# Mutating a nanobody against a Marinobacterium DUF3081 protein

A phenylalanine in one of the target's loops marks the site examined here, which also takes in a neighbouring helix, a strand and the N-terminal segment. The target was a DUF3081 family protein from Marinobacterium, possibly a single domain of it, and the binder was a nanobody (VHH).

Target sequence: MEHRFSVVSALKAFNRITQRGEKGAEGHVLDGVTARAEYDGYTVSMTDGRVTLYIYFHNKYKFDFERSADLDRFMETLERLSE

Starting nanobody: QVQLVESGGGSVQAGGSLRLSCAASGNTSSIYQVGWFRQAPGKEREGVAALNLIIGATYYADSVKGRFTVSLDNAKNTVYLQMNSLKPEDTALYYCAARVEKEYDELEGEGEYDYWGQGTQVTVSA

The predicted pose of the binder on its target:
């Protein structure tokens, strides 16, 4: 199943995780996804340990992953969290 | 369609303050990020500050951190840039720009701001 990416949907998921997730040393965790504001003050990230999404202040985003199946699962989780 | 109009520029002595306004009109509900940029004579345009409307985060360039503050008046569809402790190096044409919600086909992307104002001049004399 192919997923289209929306920065707005991803940021809504970020808010859900920071509002409802468990606090940790590196950020908040909800549904196996860790959300963090990076030290530089202009990057946020979300990771499930296999896939990481970075959203940068200027106009950039990037997924870091090895397997497409991992990405698919991550995208489904983000969609659910952005509800 | 979004239109952005800057105002509040002018001349001020070093150490002074100015507040810039970026008034948005049109389909403003689609805006999710507003950025402030500046361009000095002979230099590349650079990002100064931004406000993300989804997460409420603010971002500042190192050269202005602690001196500039971005804020939103949602009722007026206006974003402000408060500039304190101004230096001659802050002299530039200042622009606001907006990003609107859209979907991407790619897993890595670089998007420009979608809408830009015409700019307002800030001049800081020594």

Residues are numbered sequentially along each chain, without an antibody numbering scheme. All structures, and every gain, loss or lack of change described below, were computed rather than measured.

At the start, the loop phenylalanine, target F57, met the nanobody's Q33, A50 and Y59. Binder Y32 in CDR1 and I54 and I55 in CDR2 lay against the target helix spanning V7 to N15, while CDR3 made backbone hydrogen bonds to target F5, N59, Y61 and F63. Each variant was built on and compared with the template, meaning the best design up to that point. All mutations were in the binder.

## 1. A57->L

Binder A57, in CDR2, had no persistent contact with the target. Its replacement by leucine was predicted to be advantageous, and the variant became the template. L57 packed against target Y42, which also gained a hydrogen bond from binder K65, although binder Y59 lost its contact with target G41. The longer side chain probably reached an aromatic surface that alanine could not.

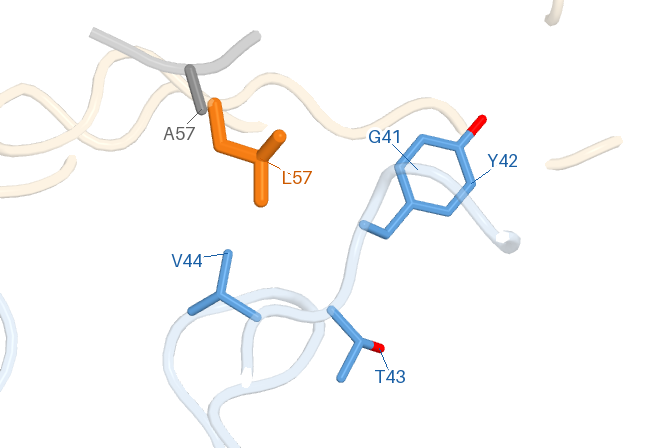
A57->L beside target G41, Y42, T43 and V44, with the old side chain gray, the new one orange and target residues blue. These views use one predicted model apiece and draw its polar contacts as dashes; the discussion ignores those that don't recur across predictions.

## 2. Y32->E/Y113->R

Binder Y32 lay against target V7, V8, L11 and N59, hydrogen bonding to the last, while Y113 in CDR3 both packed against and hydrogen bonded to target H58. Exchanging these rings for charged side chains was predicted to be severely damaging. No reliable binding pose emerged. A carboxylate would plausibly suit the nonpolar helix face poorly, but the arginine may have contributed too.

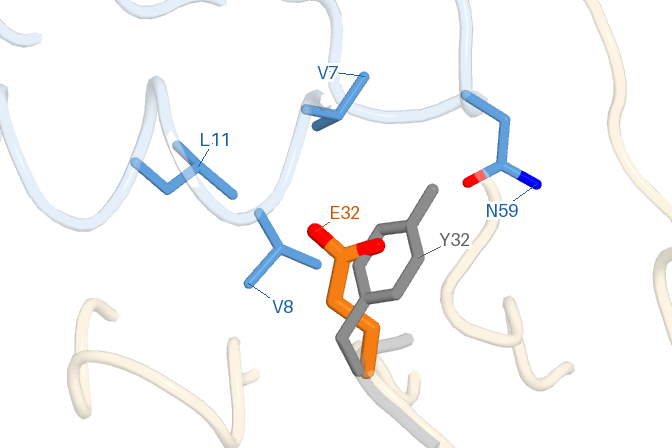
Y32->E with target V7, V8, L11 and N59.

## 3. Y32->I/G109->M

This variant changed Y32, on the same helix face, together with G109 in CDR3, whose backbone hydrogen bonded to that of target Y61. The pair was expected to hurt badly, and the complex could not be modelled with confidence. Isoleucine may have lacked the ring's reach, or methionine may have disturbed a backbone arrangement that relied on glycine.

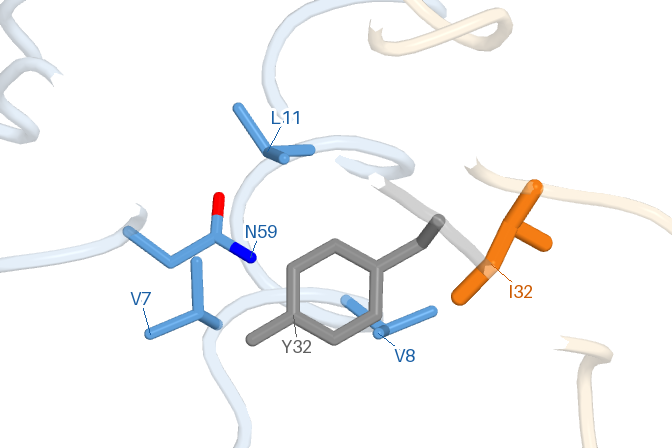
Y32->I with target V7, V8, L11 and N59.

## 4. Y59->G/D105->N

In CDR2, binder Y59 rested on target Y42 and F57. In this template's model, D105 in CDR3 packed against target F5 and V7 and hydrogen bonded to the backbone of both. The two mutations were predicted to be highly damaging, leaving no credible pose. Removing an entire ring from an aromatic patch seemed the likelier cause, though the lost charge was not tested separately.

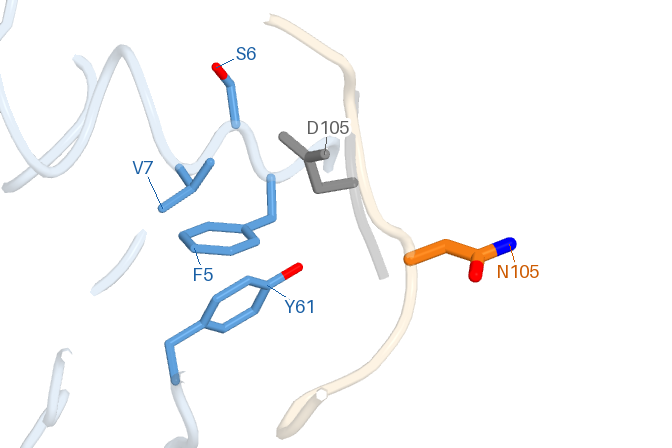
D105->N, with the variant superimposed on the earlier design's pose, near target F5, S6, V7 and Y61.

## 5. A50->S/E101->G

Binder A50 in CDR2 only grazed target H58, whereas E101 in CDR3 packed against target V8. Serine and glycine at these positions were expected to hurt. S50 made only marginal contact with target F57, and G101 kept little of the contact with V8. Glutamate's methylene groups had probably provided useful packing, and glycine may also have loosened the loop.

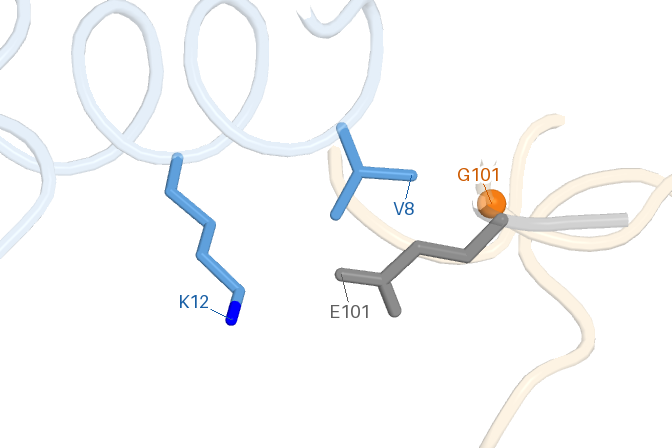
E101->G with target V8 and K12.

## 6. L107->V/G109->L

Both positions lay in CDR3, where L107 packed against target F5 and F63 and G109 paired with the backbone of target Y61. The prediction for this combination was damaging. V107 lay against target R4 instead, and L109 made no lasting contact. Binder E101 gained a salt bridge to target K12, but I54 lost its contacts with target V8 and N15, and Y60 its hydrogen bond to target Y42. Such scattered changes suggested that the whole binder had shifted.

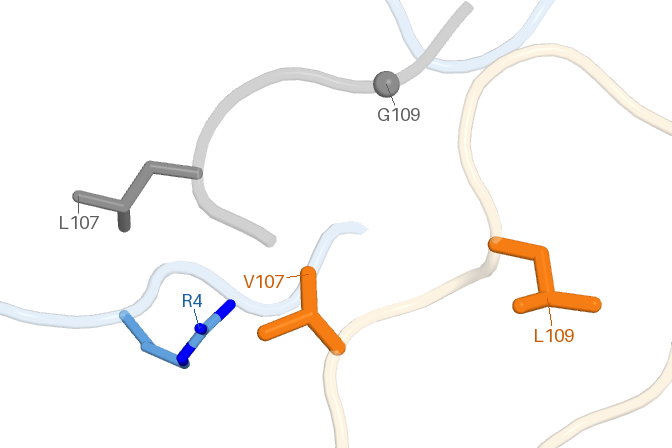
L107->V/G109->L near target R4, with the old binder superimposed on the new pose.

## 7. T58->H/E108->L

Binder T58 in CDR2 lightly touched target G41 and Y42, and E108 in CDR3 lay against target K62. Together the mutations were predicted to be damaging, even though binder Q33 gained a hydrogen bond to target N59. The new histidine merely brushed target Y42, and L108 traded the lysine contact for a faint one with target Y61. An acidic residue may have been the better neighbour for that lysine.

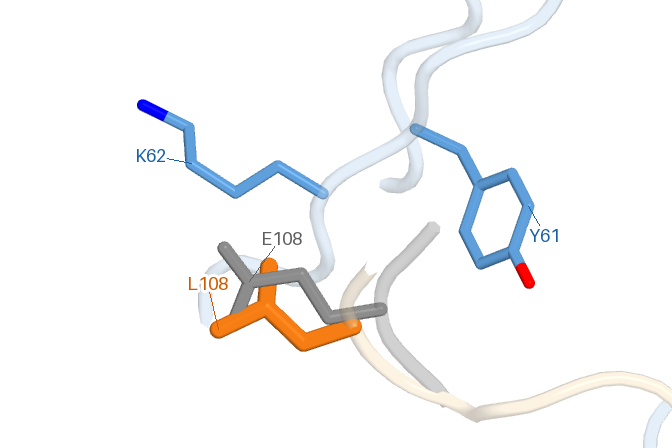
E108->L with target Y61 and K62.

## 8. N52->S/G109->Q

Binder N52 in CDR2 had only a slight contact with target L11, while G109 made its backbone hydrogen bond to target Y61. Serine and glutamine here were expected to hurt greatly, and no dependable pose was found. Since methionine, leucine and now glutamine at 109 had all accompanied losses, suspicion fell on the removal of glycine, although each had come with a second mutation.

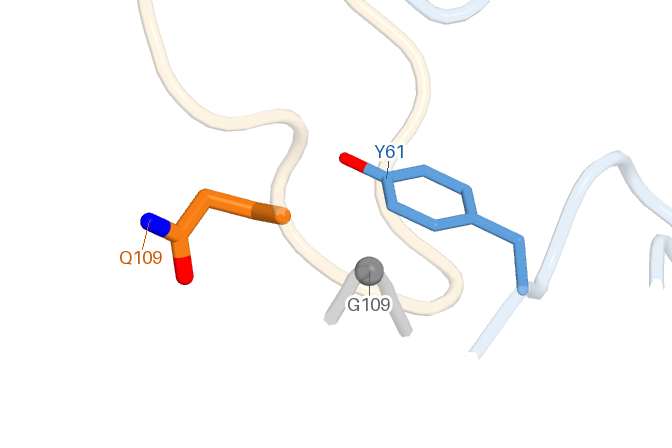
G109->Q beside target Y61, with the variant superimposed on the earlier design's pose.

## 9. E103->L/G111->I

These CDR3 residues made little contact in the template, E103 skimming target S6 and G111 skimming target H58, N59 and K60. Introducing aliphatic side chains at both was predicted to be advantageous, and the pair was carried forward.

L103 packed against target R4 and S6. I111 settled among target V7, N59, K60 and Y61 and paired with the N59 backbone. Binder R99 gained hydrogen bonds to the backbone of target F57 and H58, and Y104 to that of target F5, while Y32, R99 and Y104 each gave up some packing. Filling unused space probably steadied the loop, but neither mutation could be credited alone.

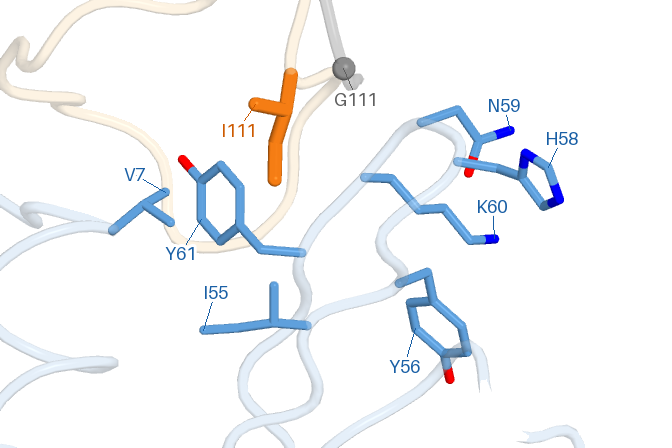
G111->I with target V7, I55, Y56, H58, N59, K60 and Y61.

## 10. I55->T/K102->H

Binder I55 in CDR2 bridged target L11 and F57, and K102 in CDR3 was barely in contact with target F5 and S6. The variant was expected to hurt. T55 touched target L11 and F14 but no longer F57, and H102 remained peripheral. Binder L57 also lost target F57, L107 exchanged target L71 for M1, and Y32 regained target L11. A smaller, more polar residue at 55 probably covered this hydrophobic patch less well.

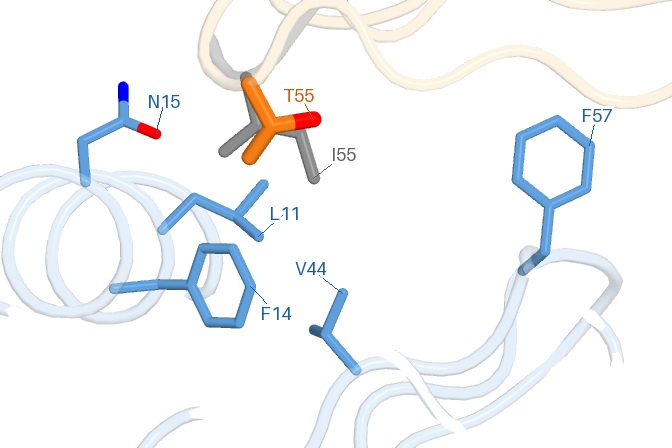
I55->T with target L11, F14, N15, V44 and F57.

## 11. N52->L/I54->L

Within CDR2, N52 now rested on target F57, while I54 packed against target L11 and K12 and hydrogen bonded through its backbone to target N15. Placing leucine at both was predicted to be damaging. L52 touched target Y42 and F57, and L54 touched target V8 and L11, but the K12 contact and N15 hydrogen bond were gone. The added nonpolar contact apparently did not compensate for them.

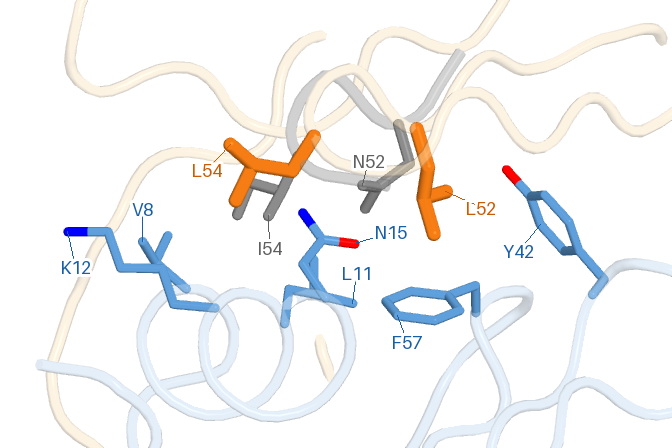
N52->L/I54->L with target V8, L11, K12, N15, Y42 and F57.

## 12. Y32->F

This mutation removed only the hydroxyl from binder Y32, which packed against target V7 and V8. It was predicted to be tolerated, with essentially no change, and the template kept tyrosine. F32 touched the same valines, and binder L107 picked up target M1. The hydroxyl therefore seemed dispensable in this template.

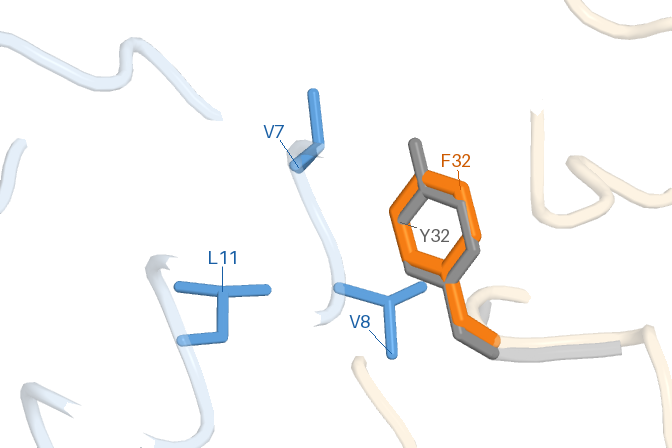
Y32->F with target V7, V8 and L11.

## 13. Y59->D/L103->V

Binder Y59 covered target Y42, F57 and H58, and L103 lay against target R4 and S6. Shortening both side chains was expected to hurt severely. D59 retained target Y42 and hydrogen bonded to H58 but lost F57, while V103 kept only target R4. As with glycine at 59, the missing ring was a plausible cause, and a new polar bond did not rescue the variant.

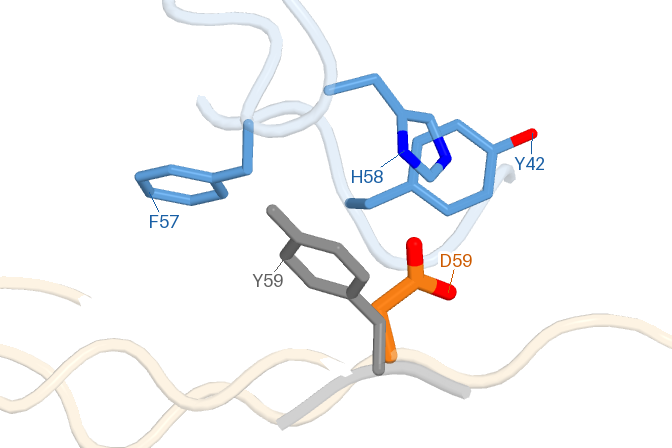
Y59->D with target Y42, F57 and H58.

## 14. E106->I/I111->D

In CDR3, the backbone of E106 hydrogen bonded to target Y61, and I111 sat among target V7, N59, K60 and Y61, paired with the N59 backbone. The predicted effect was strongly damaging, with no trustworthy pose. Burying a carboxylate beside valine and tyrosine was probably costly despite the nearby lysine, though β-branching at 106 may also have strained the loop.

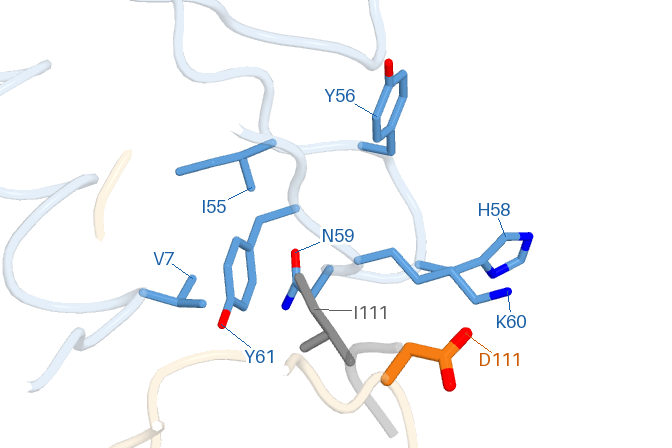
I111->D with target V7, I55, Y56, H58, N59, K60 and Y61.

## 15. L107->M/I111->L

Binder L107 packed against target F63, F65 and L71 and paired with the F63 backbone, while I111 occupied its niche between target V7 and the N59 to Y61 segment. These conservative exchanges were expected to help, and both entered the template. M107 and L111 kept exactly the same partners, so the contacts did not explain the gain. A subtly better fit was one possibility.

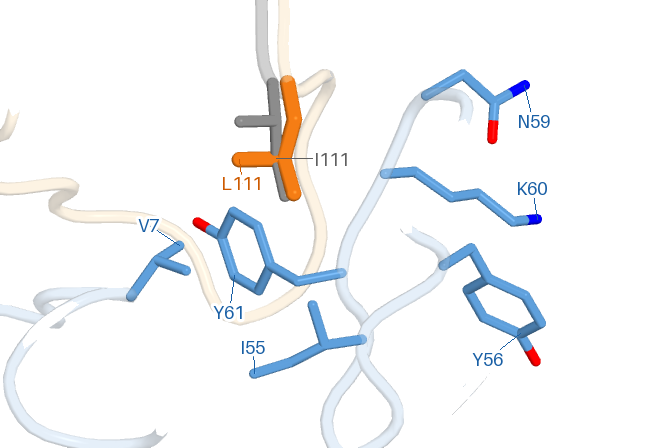
I111->L with target V7, I55, Y56, N59, K60 and Y61.

## 16. Y32->T

Here a small, β-branched residue replaced the binder ring lying on target V7 and V8. On its own, this mutation was predicted to be severely damaging. T32 scarcely reached V8. Binder L111 lost target V7, which Y104 now touched, and R99 lost its hydrogen bond to the target H58 backbone. Set beside the phenylalanine result, this suggested that the ring both covered the valines and supported CDR3.

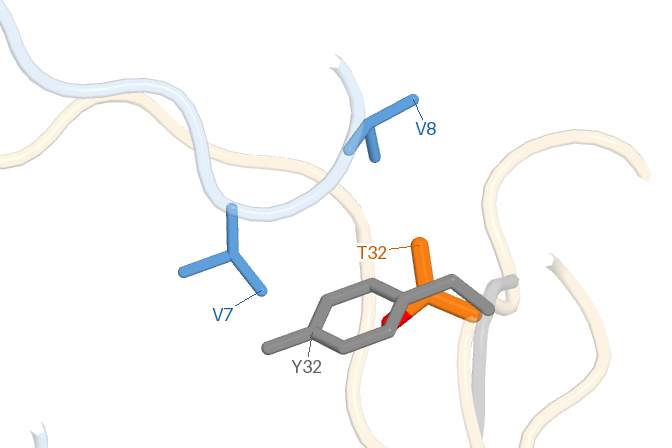
Y32->T with target V7 and V8.

## 17. R99->Y/Y104->V

In CDR3, R99 hydrogen bonded to the backbone of target F57 and H58, and Y104 packed against target F5 and Y61 while pairing with the F5 backbone. A heavily damaging effect was predicted.

V104 kept the same partners, though with less surface to offer. Y99 retained the H58 bond and packed against target H58 and N59, but lost the bond to F57. Binder Q33, N52 and L57 also lost target F57, whereas Y32 and E110 gained contacts with target N59 and K60, respectively. Arginine may have been holding the phenylalanine's loop in place.

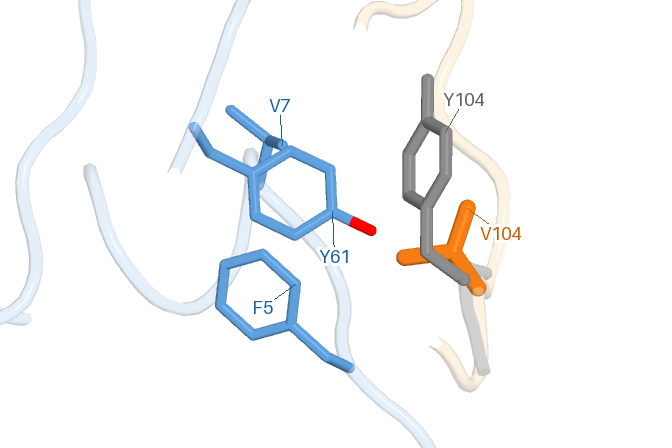
Y104->V with target F5, V7 and Y61.

## 18. L57->F/Y59->F

In CDR2, L57 lay against target Y42 and F57, and Y59 against target Y42 and H58. Phenylalanine at both positions was predicted to be advantageous, and this variant became the template. Binder F57 moved onto target A37, while binder F59 covered target G41, Y42 and F57. The rings probably spread over the nonpolar patch more effectively, although their separate contributions were unknown.

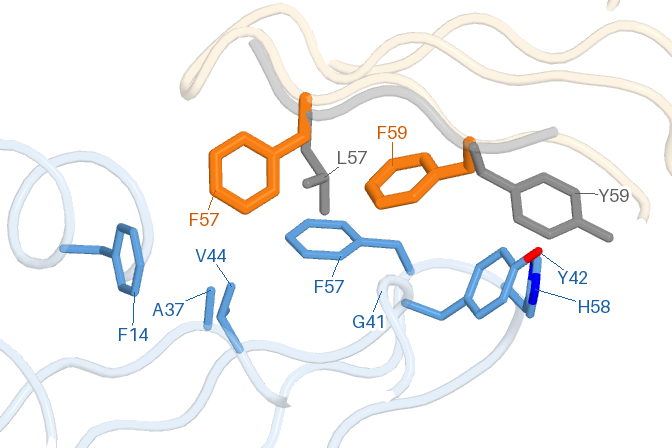
L57->F/Y59->F with target F14, A37, G41, Y42, V44, F57 and H58.

## 19. Y32->W/G109->P

Binder Y32 still rested on target V7 and V8, and G109 still paired with the backbone of target Y61. Tryptophan and proline were together expected to hurt. W32 extended to target L11, and P109 packed against target Y61 without the hydrogen bond. Binder E108 gained a salt bridge to target K60, but D105 lost one to target R4, and Y104 stopped packing against target F5. Proline, which lacks an amide hydrogen, may have disrupted the pairing, so tryptophan's own effect remained uncertain.

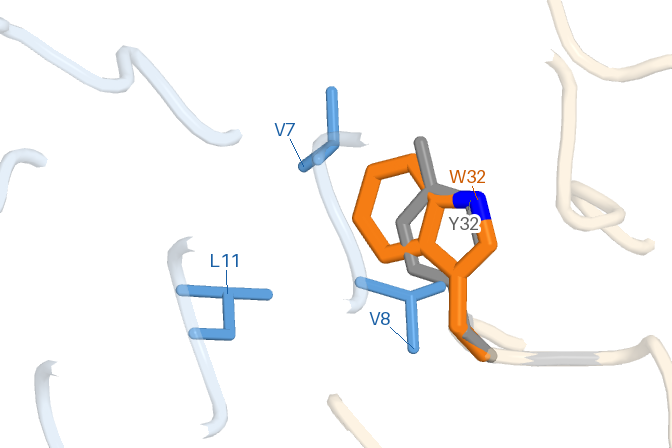
Y32->W with target V7, V8 and L11.

## The resulting design and the target's preferences

Variant 18 was the best overall. It carried A57->F/Y59->F/E103->L/L107->M/G111->L, had a confidently modelled interface and was predicted to be far better than the starting nanobody.

Final nanobody: QVQLVESGGGSVQAGGSLRLSCAASGNTSSIYQVGWFRQAPGKEREGVAALNLIIGFTFYADSVKGRFTVSLDNAKNTVYLQMNSLKPEDTALYYCAARVEKLYDEMEGELEYDYWGQGTQVTVSA

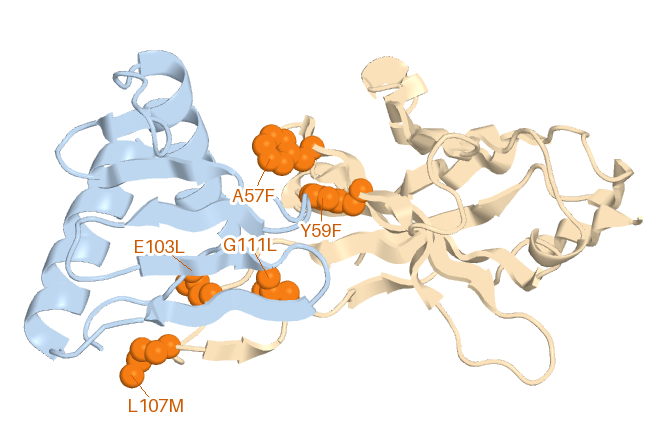
The final complex, with the target pale blue, the binder pale orange and side chains that differ from the start as orange spheres.

The predictions favored nonpolar coverage of the target's helix and its phenylalanine loop. On target V7 and V8, binder position 32 needed an aromatic ring, either tyrosine or phenylalanine. Isoleucines at binder 54 and 55 suited the surface around target L11, and phenylalanines at binder 57 and 59 suited the patch formed by target A37, G41, Y42 and F57. Binder R99 and Q33 supplied hydrogen bonds to the backbone of that phenylalanine's loop.

In CDR3, the predictions favored backbone pairing with target F5, N59, Y61 and F63, supported by well-fitted hydrophobic side chains. These were leucine at binder 103 against target R4 and S6, methionine at 107 against target M1, F65 and L71, and leucine at 111 between target V7 and Y61. Glycine was the safest choice at 109, as every variant replacing it fared worse.

The predictions argued against small or acidic residues at binder 32 and 59, a charge at 111, shortening the side chains at 55, 101, 103, 104 and 107, and giving up R99. Apart from the ring at 32, these cautions rested on paired mutations and were correspondingly less certain.